A nanobody against a bacterial antibiotic biosynthesis monooxygenase

The surface that the nanobody covered on this bacterial antibiotic biosynthesis monooxygenase was a helical stretch, rich in alanine and methionine, and the strand that follows it. All structures were computed, and every change in binding was a prediction from the modelled interface rather than a measurement.

Target: MIIISACIDTEPGTVEAMTDAITTMMKASEAEEGCYSYVFSIEVGNPTNIRIFERWEDEAALKAHFKTPHMAAFQAAMAEHPPKGMDLKVFDVTGEIPMPDVS

Starting nanobody: QVQLVESGGGLVQAGGSLRLSCAASGFTPTIFFLHWYRQAPGKEREWVAAIFFDGDTTHYADSVKGRFTISRDNAKNTVYLQMNSLKPEDTAVYYCNVFLQDSDGRMEFYWGQGTQVTVSS

Backbone model:
Amino acid sequence: MIIISACIDTEPGTVEAMTDAITTMMKASEAEEGCYSYVFSIEVGNPTNIRIFERWEDEAALKAHFKTPHMAAFQAAMAEHPPKGMDLKVFDVTGEIPMPDVS
Amino acid sequence: QVQLVESGGGLVQAGGSLRLSCAASGFTPTIFFLHWYRQAPGKEREWVAAIFFDGDTTHYADSVKGRFTISRDNAKNTVYLQMNSLKPEDTAVYYCNVFLQDSDGRMEFYWGQGTQVTVSS
Repeated sequence: MIIISACIDTEPGTVEAMTDAITTMMKASEAEEGCYSYVFSIEVGNPTNIRIFERWEDEAALKAHFKTPHMAAFQAAMAEHPPKGMDLKVFDVTGEIPMPDVS
Repeated sequence: QVQLVESGGGLVQAGGSLRLSCAASGFTPTIFFLHWYRQAPGKEREWVAAIFFDGDTTHYADSVKGRFTISRDNAKNTVYLQMNSLKPEDTAVYYCNVFLQDSDGRMEFYWGQGTQVTVSS
């Protein structure tokens, strides 16, 4: 199972300008085979920082995601509103565990 | 360090063909697309086509589907845009673009300087 943790640091006004592109990207990505979660969020107290969480069945699902027409469209939208910075971490995880015994 | 150089533009009659090239250097492998855009005088820049770095996955704007073909030569690290059945409305400066990590670890968009395509009626 693959987890992605990413953030995009934007210029003021970019989140507003990209809301339709981001919403389209999330909706299309959630519909992909092997997508368990695909969420863009705004950091509390830092409204120009977009936090991204994704959960994918496997590496093959993630590779297919990067080749989609909605990914190409999202990159095109970002080119018109370039971020100040972006960080992306990819984790290969064995799965969800129950809450550990904290006694 | 990342450089994109477009070439292959020129003057051509309507119905003719041109092949544009985008020579890319100074980048690490990416999981993103290389894009072609175009900008006609007095108009906003318009997305045209994209190719994934595997060379097999391509996407096109509706206005160019069936007429333009994007491809990649892995040996030369060069992306091509074959433009057939050209129309006067295809007249524009054509740019290539990628989203890559630079040598400082920043993720940035890189643009070429463009190549002019002029289609005479």

Numbering is sequential along each chain and follows no antibody scheme. At the start, the binder's CDR1 and CDR2 gathered around target Phe66, Lys67, Pro69, Ala72 and Gln75. Its framework lay against target Ala76, Ala79 and Glu80, while CDR3 covered Met78, Ala79, Pro83 and Met86. Each variant was made from the best design so far, called the incumbent, and compared with it.

1. With histidine 35 to serine in CDR1, the binder was predicted to hold the target far less firmly. The histidine had rested on target Ala72 and hydrogen-bonded to Gln75. The variant had no reliable pose, but serine was probably too short to do both jobs.

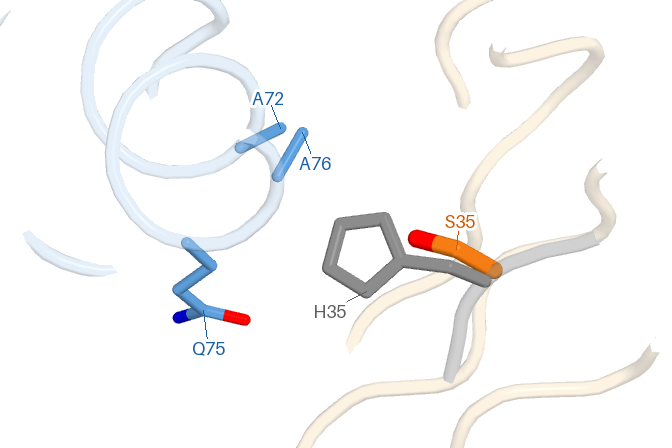
Histidine 35 to serine, overlaid on the earlier pose near target Ala72, Gln75 and Ala76, with the old side chain gray, the new one orange and target residues blue. Each close-up shows one of several predicted models, with close polar atoms joined by dashes; the text goes by what most predictions agree on, which may be fewer bonds.

2. Modelling suggested that, upon mutation of aspartate 54 to glycine in CDR2, the binder lost affinity. The aspartate had formed a salt bridge with target Lys67. Glycine removed the charge and may have loosened the loop, though the variant could not be placed with confidence.

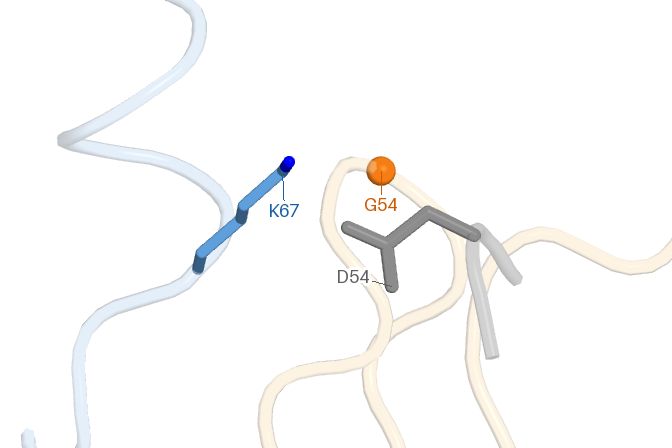
Aspartate 54 to glycine, overlaid on the earlier pose beside target Lys67.

3. The histidine 35 to arginine variant's predicted affinity decreased sharply, and no trustworthy pose emerged. Arginine can donate hydrogen bonds, but its long, charged side chain presumably fitted poorly where a compact ring had met target Ala72 and Gln75.

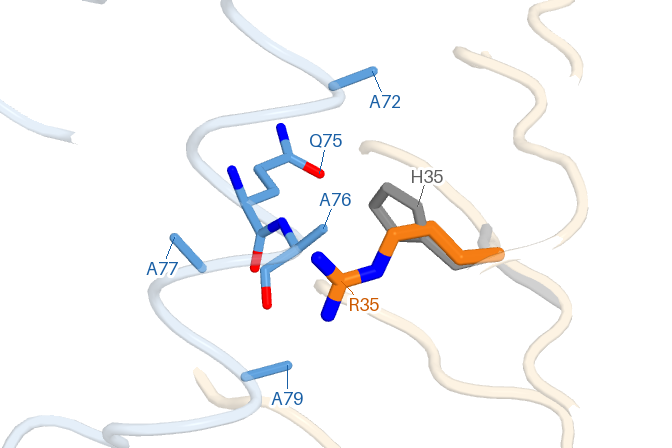
Histidine 35 to arginine, overlaid on the earlier pose near target Ala72, Gln75, Ala76 and Ala79.

4. Asparagine 97 to arginine, at the base of CDR3, made a much weaker predicted binder than the incumbent. The asparagine had only grazed target Ala79, and the variant's pose was uncertain. A bulky, charged residue may have lacked room against the helix.

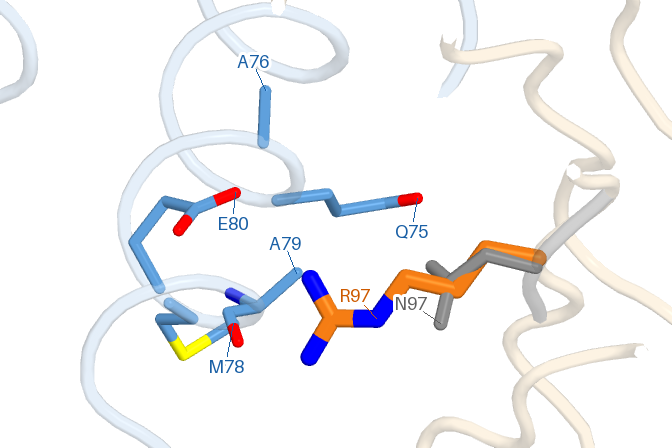
Asparagine 97 to arginine, overlaid on the earlier pose near target Gln75, Ala76, Met78, Ala79 and Glu80.

5. For threonine 57 to glutamine in CDR2, computed binding moved downward. Threonine had lain against target Lys67, and the longer glutamine may have suited that close approach less well. There was no dependable pose to confirm this.

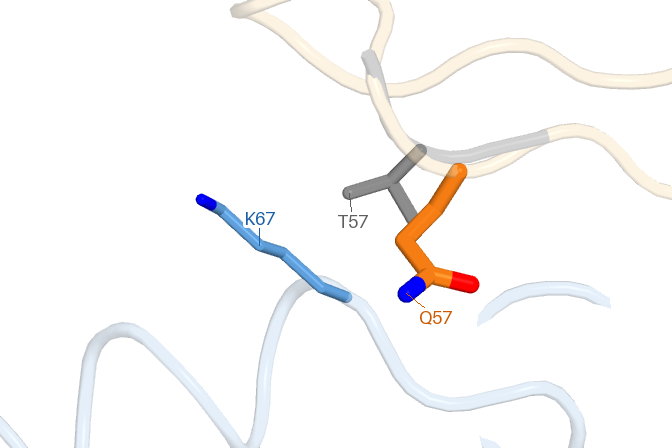
Threonine 57 to glutamine, with target Lys67.

6. With phenylalanine 52 to tyrosine in CDR2, the modelled binder held the target less firmly. Phenylalanine had touched both target Phe66 and Lys67, whereas tyrosine kept only Lys67. The added hydroxyl apparently disturbed the ring's nonpolar fit against Phe66.

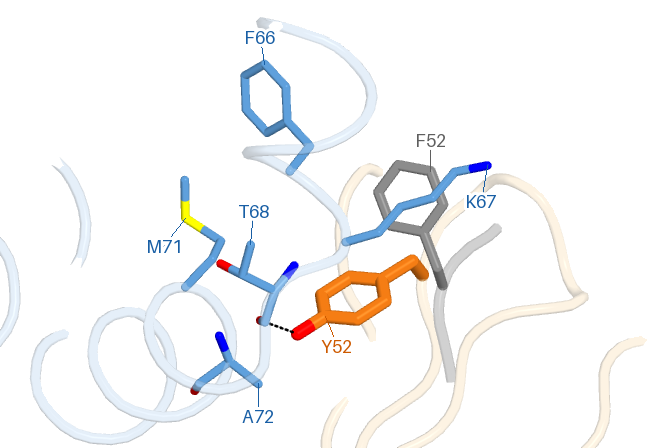
Phenylalanine 52 to tyrosine, with target Phe66, Lys67, Thr68, Met71 and Ala72.

7. Upon mutation of phenylalanine 32 to tyrosine in CDR1, the binder gained predicted affinity, and this variant became the incumbent. Phenylalanine had just brushed target Gln75, and tyrosine made no persistent contact with the target. The contacts did not explain the gain, which may have been an indirect effect on the loop.

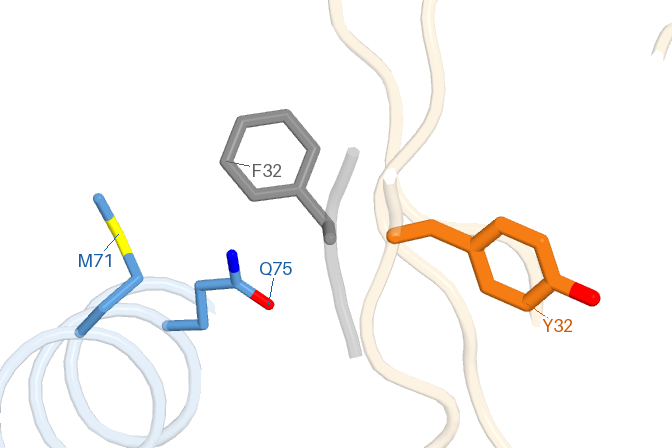
Phenylalanine 32 to tyrosine, with target Met71 and Gln75.

8. The aspartate 54 to valine variant, made with Tyr32 in place, showed a large decrease in computed affinity. The salt bridge to target Lys67 disappeared, and valine found no lasting partner. The pose also shifted, and binder Met107 in CDR3 lost a backbone-to-backbone hydrogen bond with target Met86, so the disturbance reached well beyond CDR2.

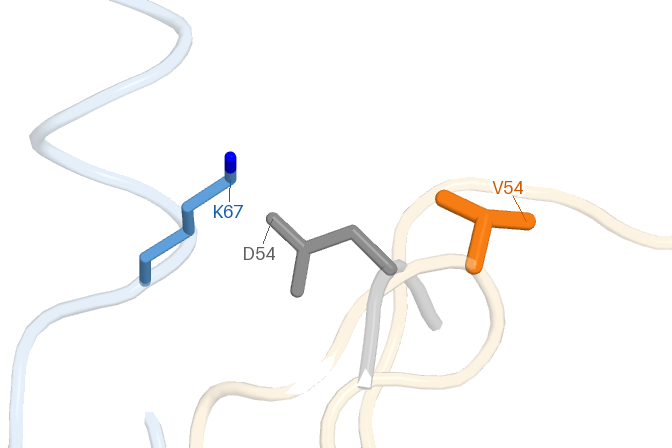
Aspartate 54 to valine, with target Lys67.

9. Threonine 57 to serine gave a stronger predicted binder, and the new incumbent carried both Tyr32 and Ser57. Where threonine had simply leaned on target Lys67, serine hydrogen-bonded to its backbone. Binder His59 gave up its own bond to that backbone, and Asp54 lost its salt bridge, although binder Asp56 paired with the lysine in this design. Shedding a methyl group may have let the loop settle more favorably around Lys67.

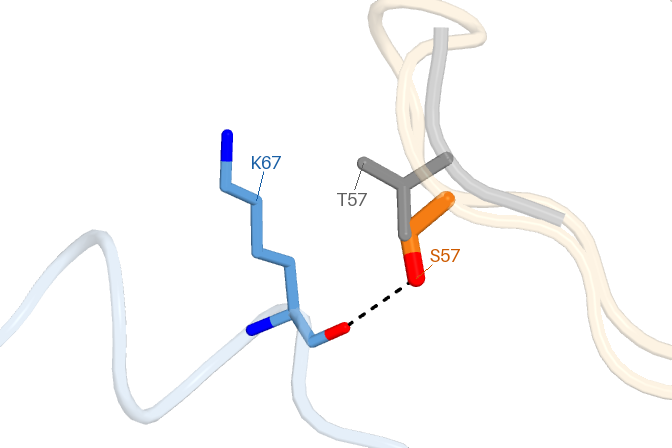
Threonine 57 to serine, with target Lys67.

10. For serine 57 to asparagine, predicted binding went steeply downward, even though the hydrogen bond to the target Lys67 backbone survived. The lysine's salt bridge passed from binder Asp56 to Asp54, and in CDR3 Phe99 left target Gln75 while Phe109 picked up Pro83. Taken with glutamine and threonine, this suggested that small size mattered at position 57 and that the bond alone was not enough.

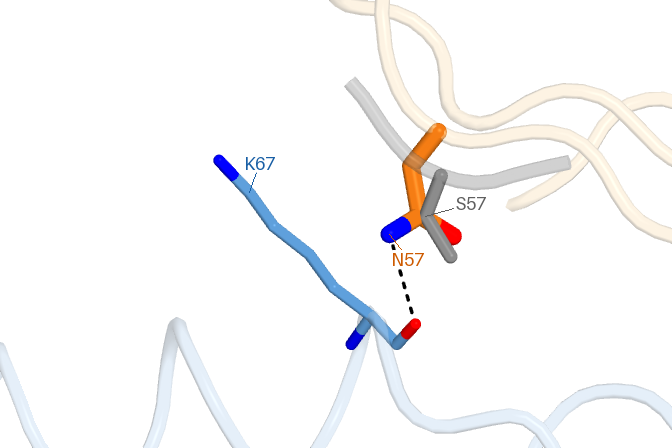
Serine 57 to asparagine, with target Lys67.

11. With phenylalanine 52 to glutamine, the binder was expected to hold the target much less firmly. The ring's packing on target Phe66 and Lys67 gave way to a hydrogen bond with the Lys67 backbone. Binder Asp56 and Ser57 both let go of that lysine, and Phe33 left target Met71. New contacts from binder Tyr32, Tyr37 and Arg45 evidently did not compensate. As with tyrosine, a more polar residue at 52 lost its contact with Phe66.

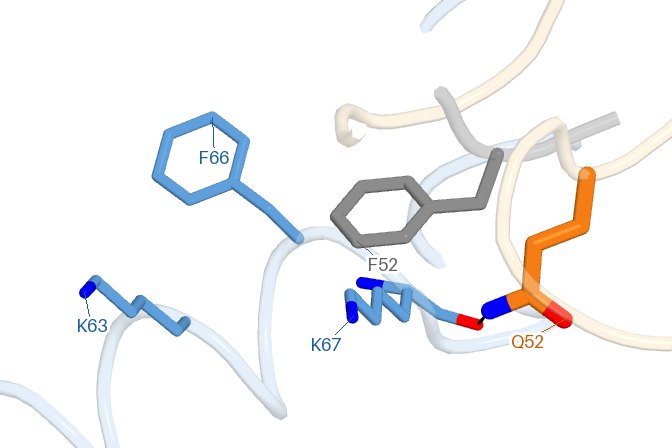
Phenylalanine 52 to glutamine, with target Lys63, Phe66 and Lys67.

12. Modelling suggested that aspartate 54 to methionine cost the binder a great deal of affinity. Neither the incumbent's aspartate nor the methionine touched the target consistently, so the contacts offered no explanation. Since glycine and valine had also fared poorly, aspartate may have helped by shaping the loop or by keeping negative charge near target Lys67.

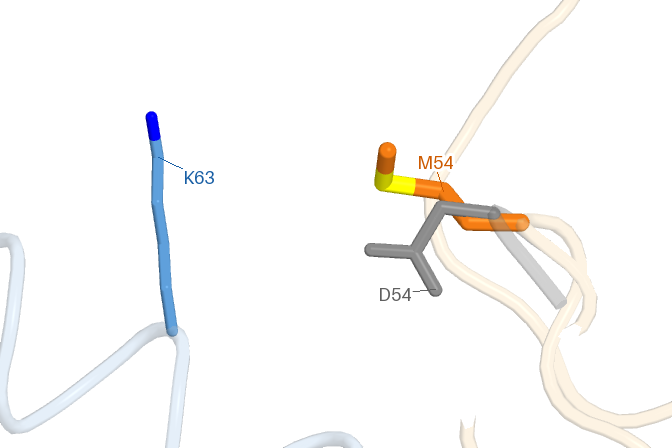
Aspartate 54 to methionine, with target Lys63.

13. The methionine 107 to aspartate variant's predicted affinity fell sharply. This CDR3 methionine had packed against target Met86 and Leu88 and shared a backbone hydrogen bond with Met86, which aspartate scarcely reached. Binder Phe99 also lost target Gln75 and Met78, and Gln101 lost its bond to Leu88, although Asp54 regained Lys67 and Phe109 met Pro83. A short, charged side chain on this greasy patch probably loosened CDR3 from the strand.

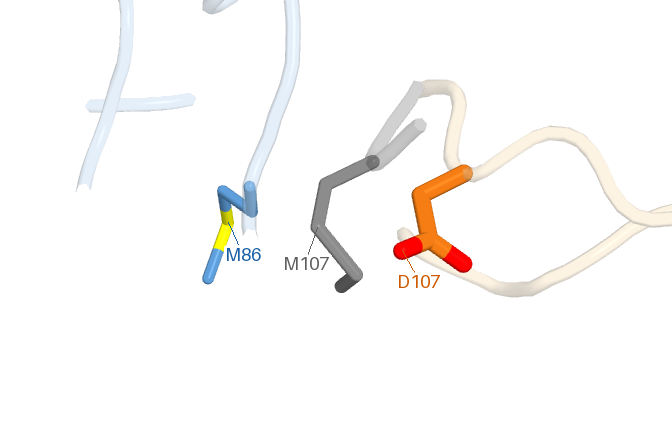
Methionine 107 to aspartate beside target Met86, with the old binder overlaid on the new pose.

14. Histidine 35 to leucine produced a far weaker binder in the model, with no credible pose. Leucine is close to histidine in size and might have covered target Ala72, but it could not hydrogen-bond to Gln75. The serine, arginine and leucine results together implied that this site needed both histidine's shape and its polarity.

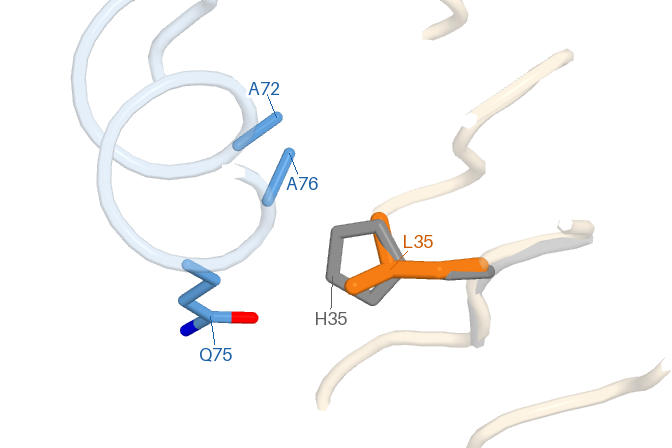
Histidine 35 to leucine, overlaid on the earlier pose near target Ala72, Gln75 and Ala76.

15. For glycine 105 to arginine in CDR3, the predicted direction of binding was downward. Glycine had skimmed target Met86, Asp87 and Leu88. Arginine stayed only lightly in touch with Met86 and Asp87 and formed no salt bridge with the latter, while binder Phe109 gained target Pro83. These small changes explained little, though the loop may have relied on glycine's backbone freedom.

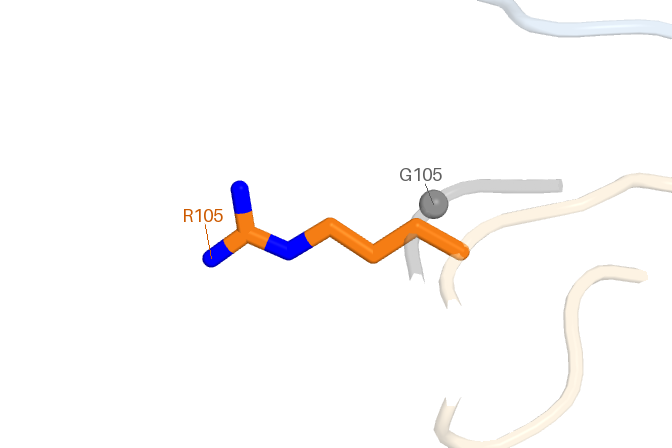
Glycine 105 to arginine, with no target residue close enough to be drawn.

16. With glutamine 101 to methionine in CDR3, the binder held the target less firmly in the prediction. Glutamine had hydrogen-bonded to the backbone of target Leu88, which methionine merely grazed. Binder Tyr37 gained target Ala76, Asp104 gained a backbone hydrogen bond to Lys89, and Asp54 replaced Asp56 at Lys67. These seemingly did not make up for losing a polar partner for the strand's backbone.

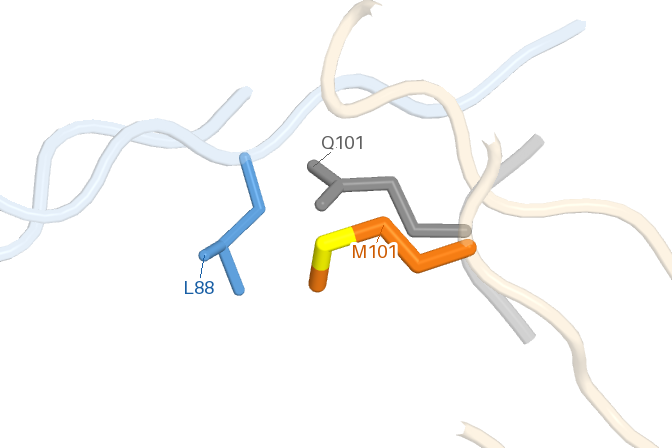
Glutamine 101 to methionine, with target Leu88.

17. Upon mutation of histidine 59 to tryptophan in CDR2, the modelled binder lost much affinity. Histidine had sat against target Pro69 and Ala72, and tryptophan kept only Ala72. Binder Phe33 moved from target Lys67 to Phe66 and Gln75, while His35 lost Ala72 and traded its hydrogen bond to Gln75 for simple packing. The larger ring appeared to push CDR1 out of position on the helix.

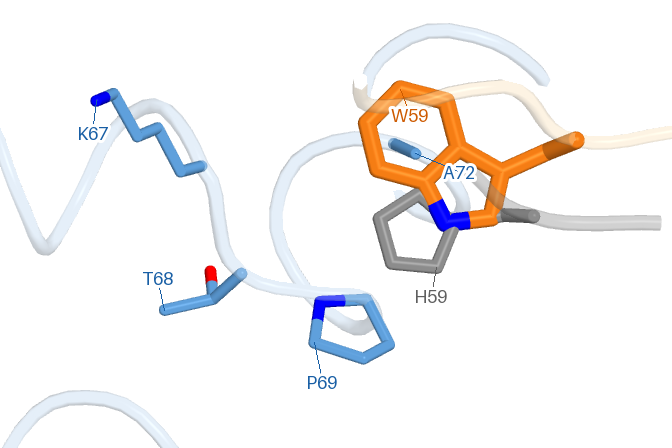
Histidine 59 to tryptophan, with target Lys67, Thr68, Pro69 and Ala72.

18. The histidine 59 to glutamine variant's computed affinity decreased greatly, and its pose was unresolved. Glutamine retained polarity but offered no flat face to target Pro69 and Ala72. Alongside the tryptophan result, this pointed to a preference for a small ring.

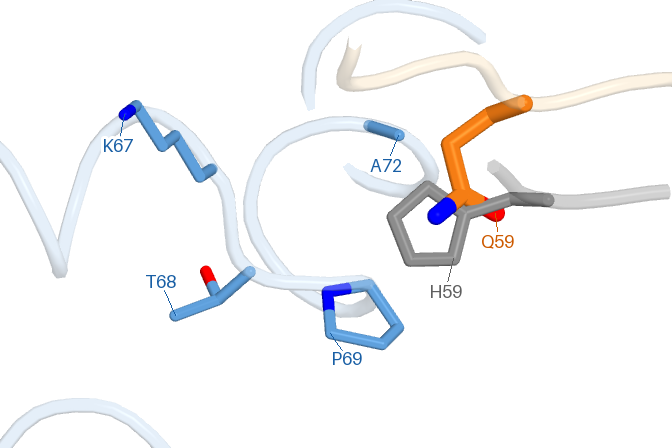
Histidine 59 to glutamine, with target Lys67, Thr68, Pro69 and Ala72.

The best design was the incumbent from variant 9, carrying phenylalanine 32 to tyrosine and threonine 57 to serine. It was predicted to bind far better than the starting nanobody, and its modelled interface was moderately confident.

Final nanobody: QVQLVESGGGLVQAGGSLRLSCAASGFTPTIYFLHWYRQAPGKEREWVAAIFFDGDSTHYADSVKGRFTISRDNAKNTVYLQMNSLKPEDTAVYYCNVFLQDSDGRMEFYWGQGTQVTVSS

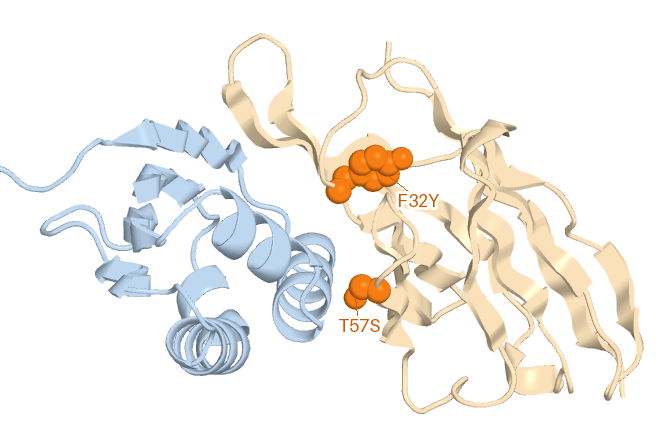
The whole final complex, with the target pale blue, the binder pale orange and the side chains that differ from the start as orange spheres.

The predictions favored a binder that fitted closely to both helix and strand. Around target Phe66 and Lys67, they favored a nonpolar ring at binder position 52, a small serine at 57 to bond with the lysine's backbone, and nearby negative charge, with Asp56 making the salt bridge and Asp54 retained. Along the helix, they favored compact histidines at 59, against target Pro69 and Ala72, and at 35, against Ala72 and Gln75. On the strand, they favored hydrophobic Met107 over target Met86 and Leu88, and polar Gln101 for the Leu88 backbone. Tyrosine was preferred to phenylalanine at 32, for reasons the contacts left open. Binder Phe33, Tyr37, Trp47, Phe99, Phe109 and Trp111 supplied broad aromatic cover over the target's alanines and methionines, though none was varied.

The changes to avoid, on these predictions, were added polarity at 52, charge at 107, longer side chains at 57, a nonpolar residue at 101, arginine at 97 or 105, and replacement of Asp54, His35 or His59. New contacts elsewhere did not generally signal a stronger predicted binder, and both gains came from conservative mutations of a single hydroxyl or methyl group.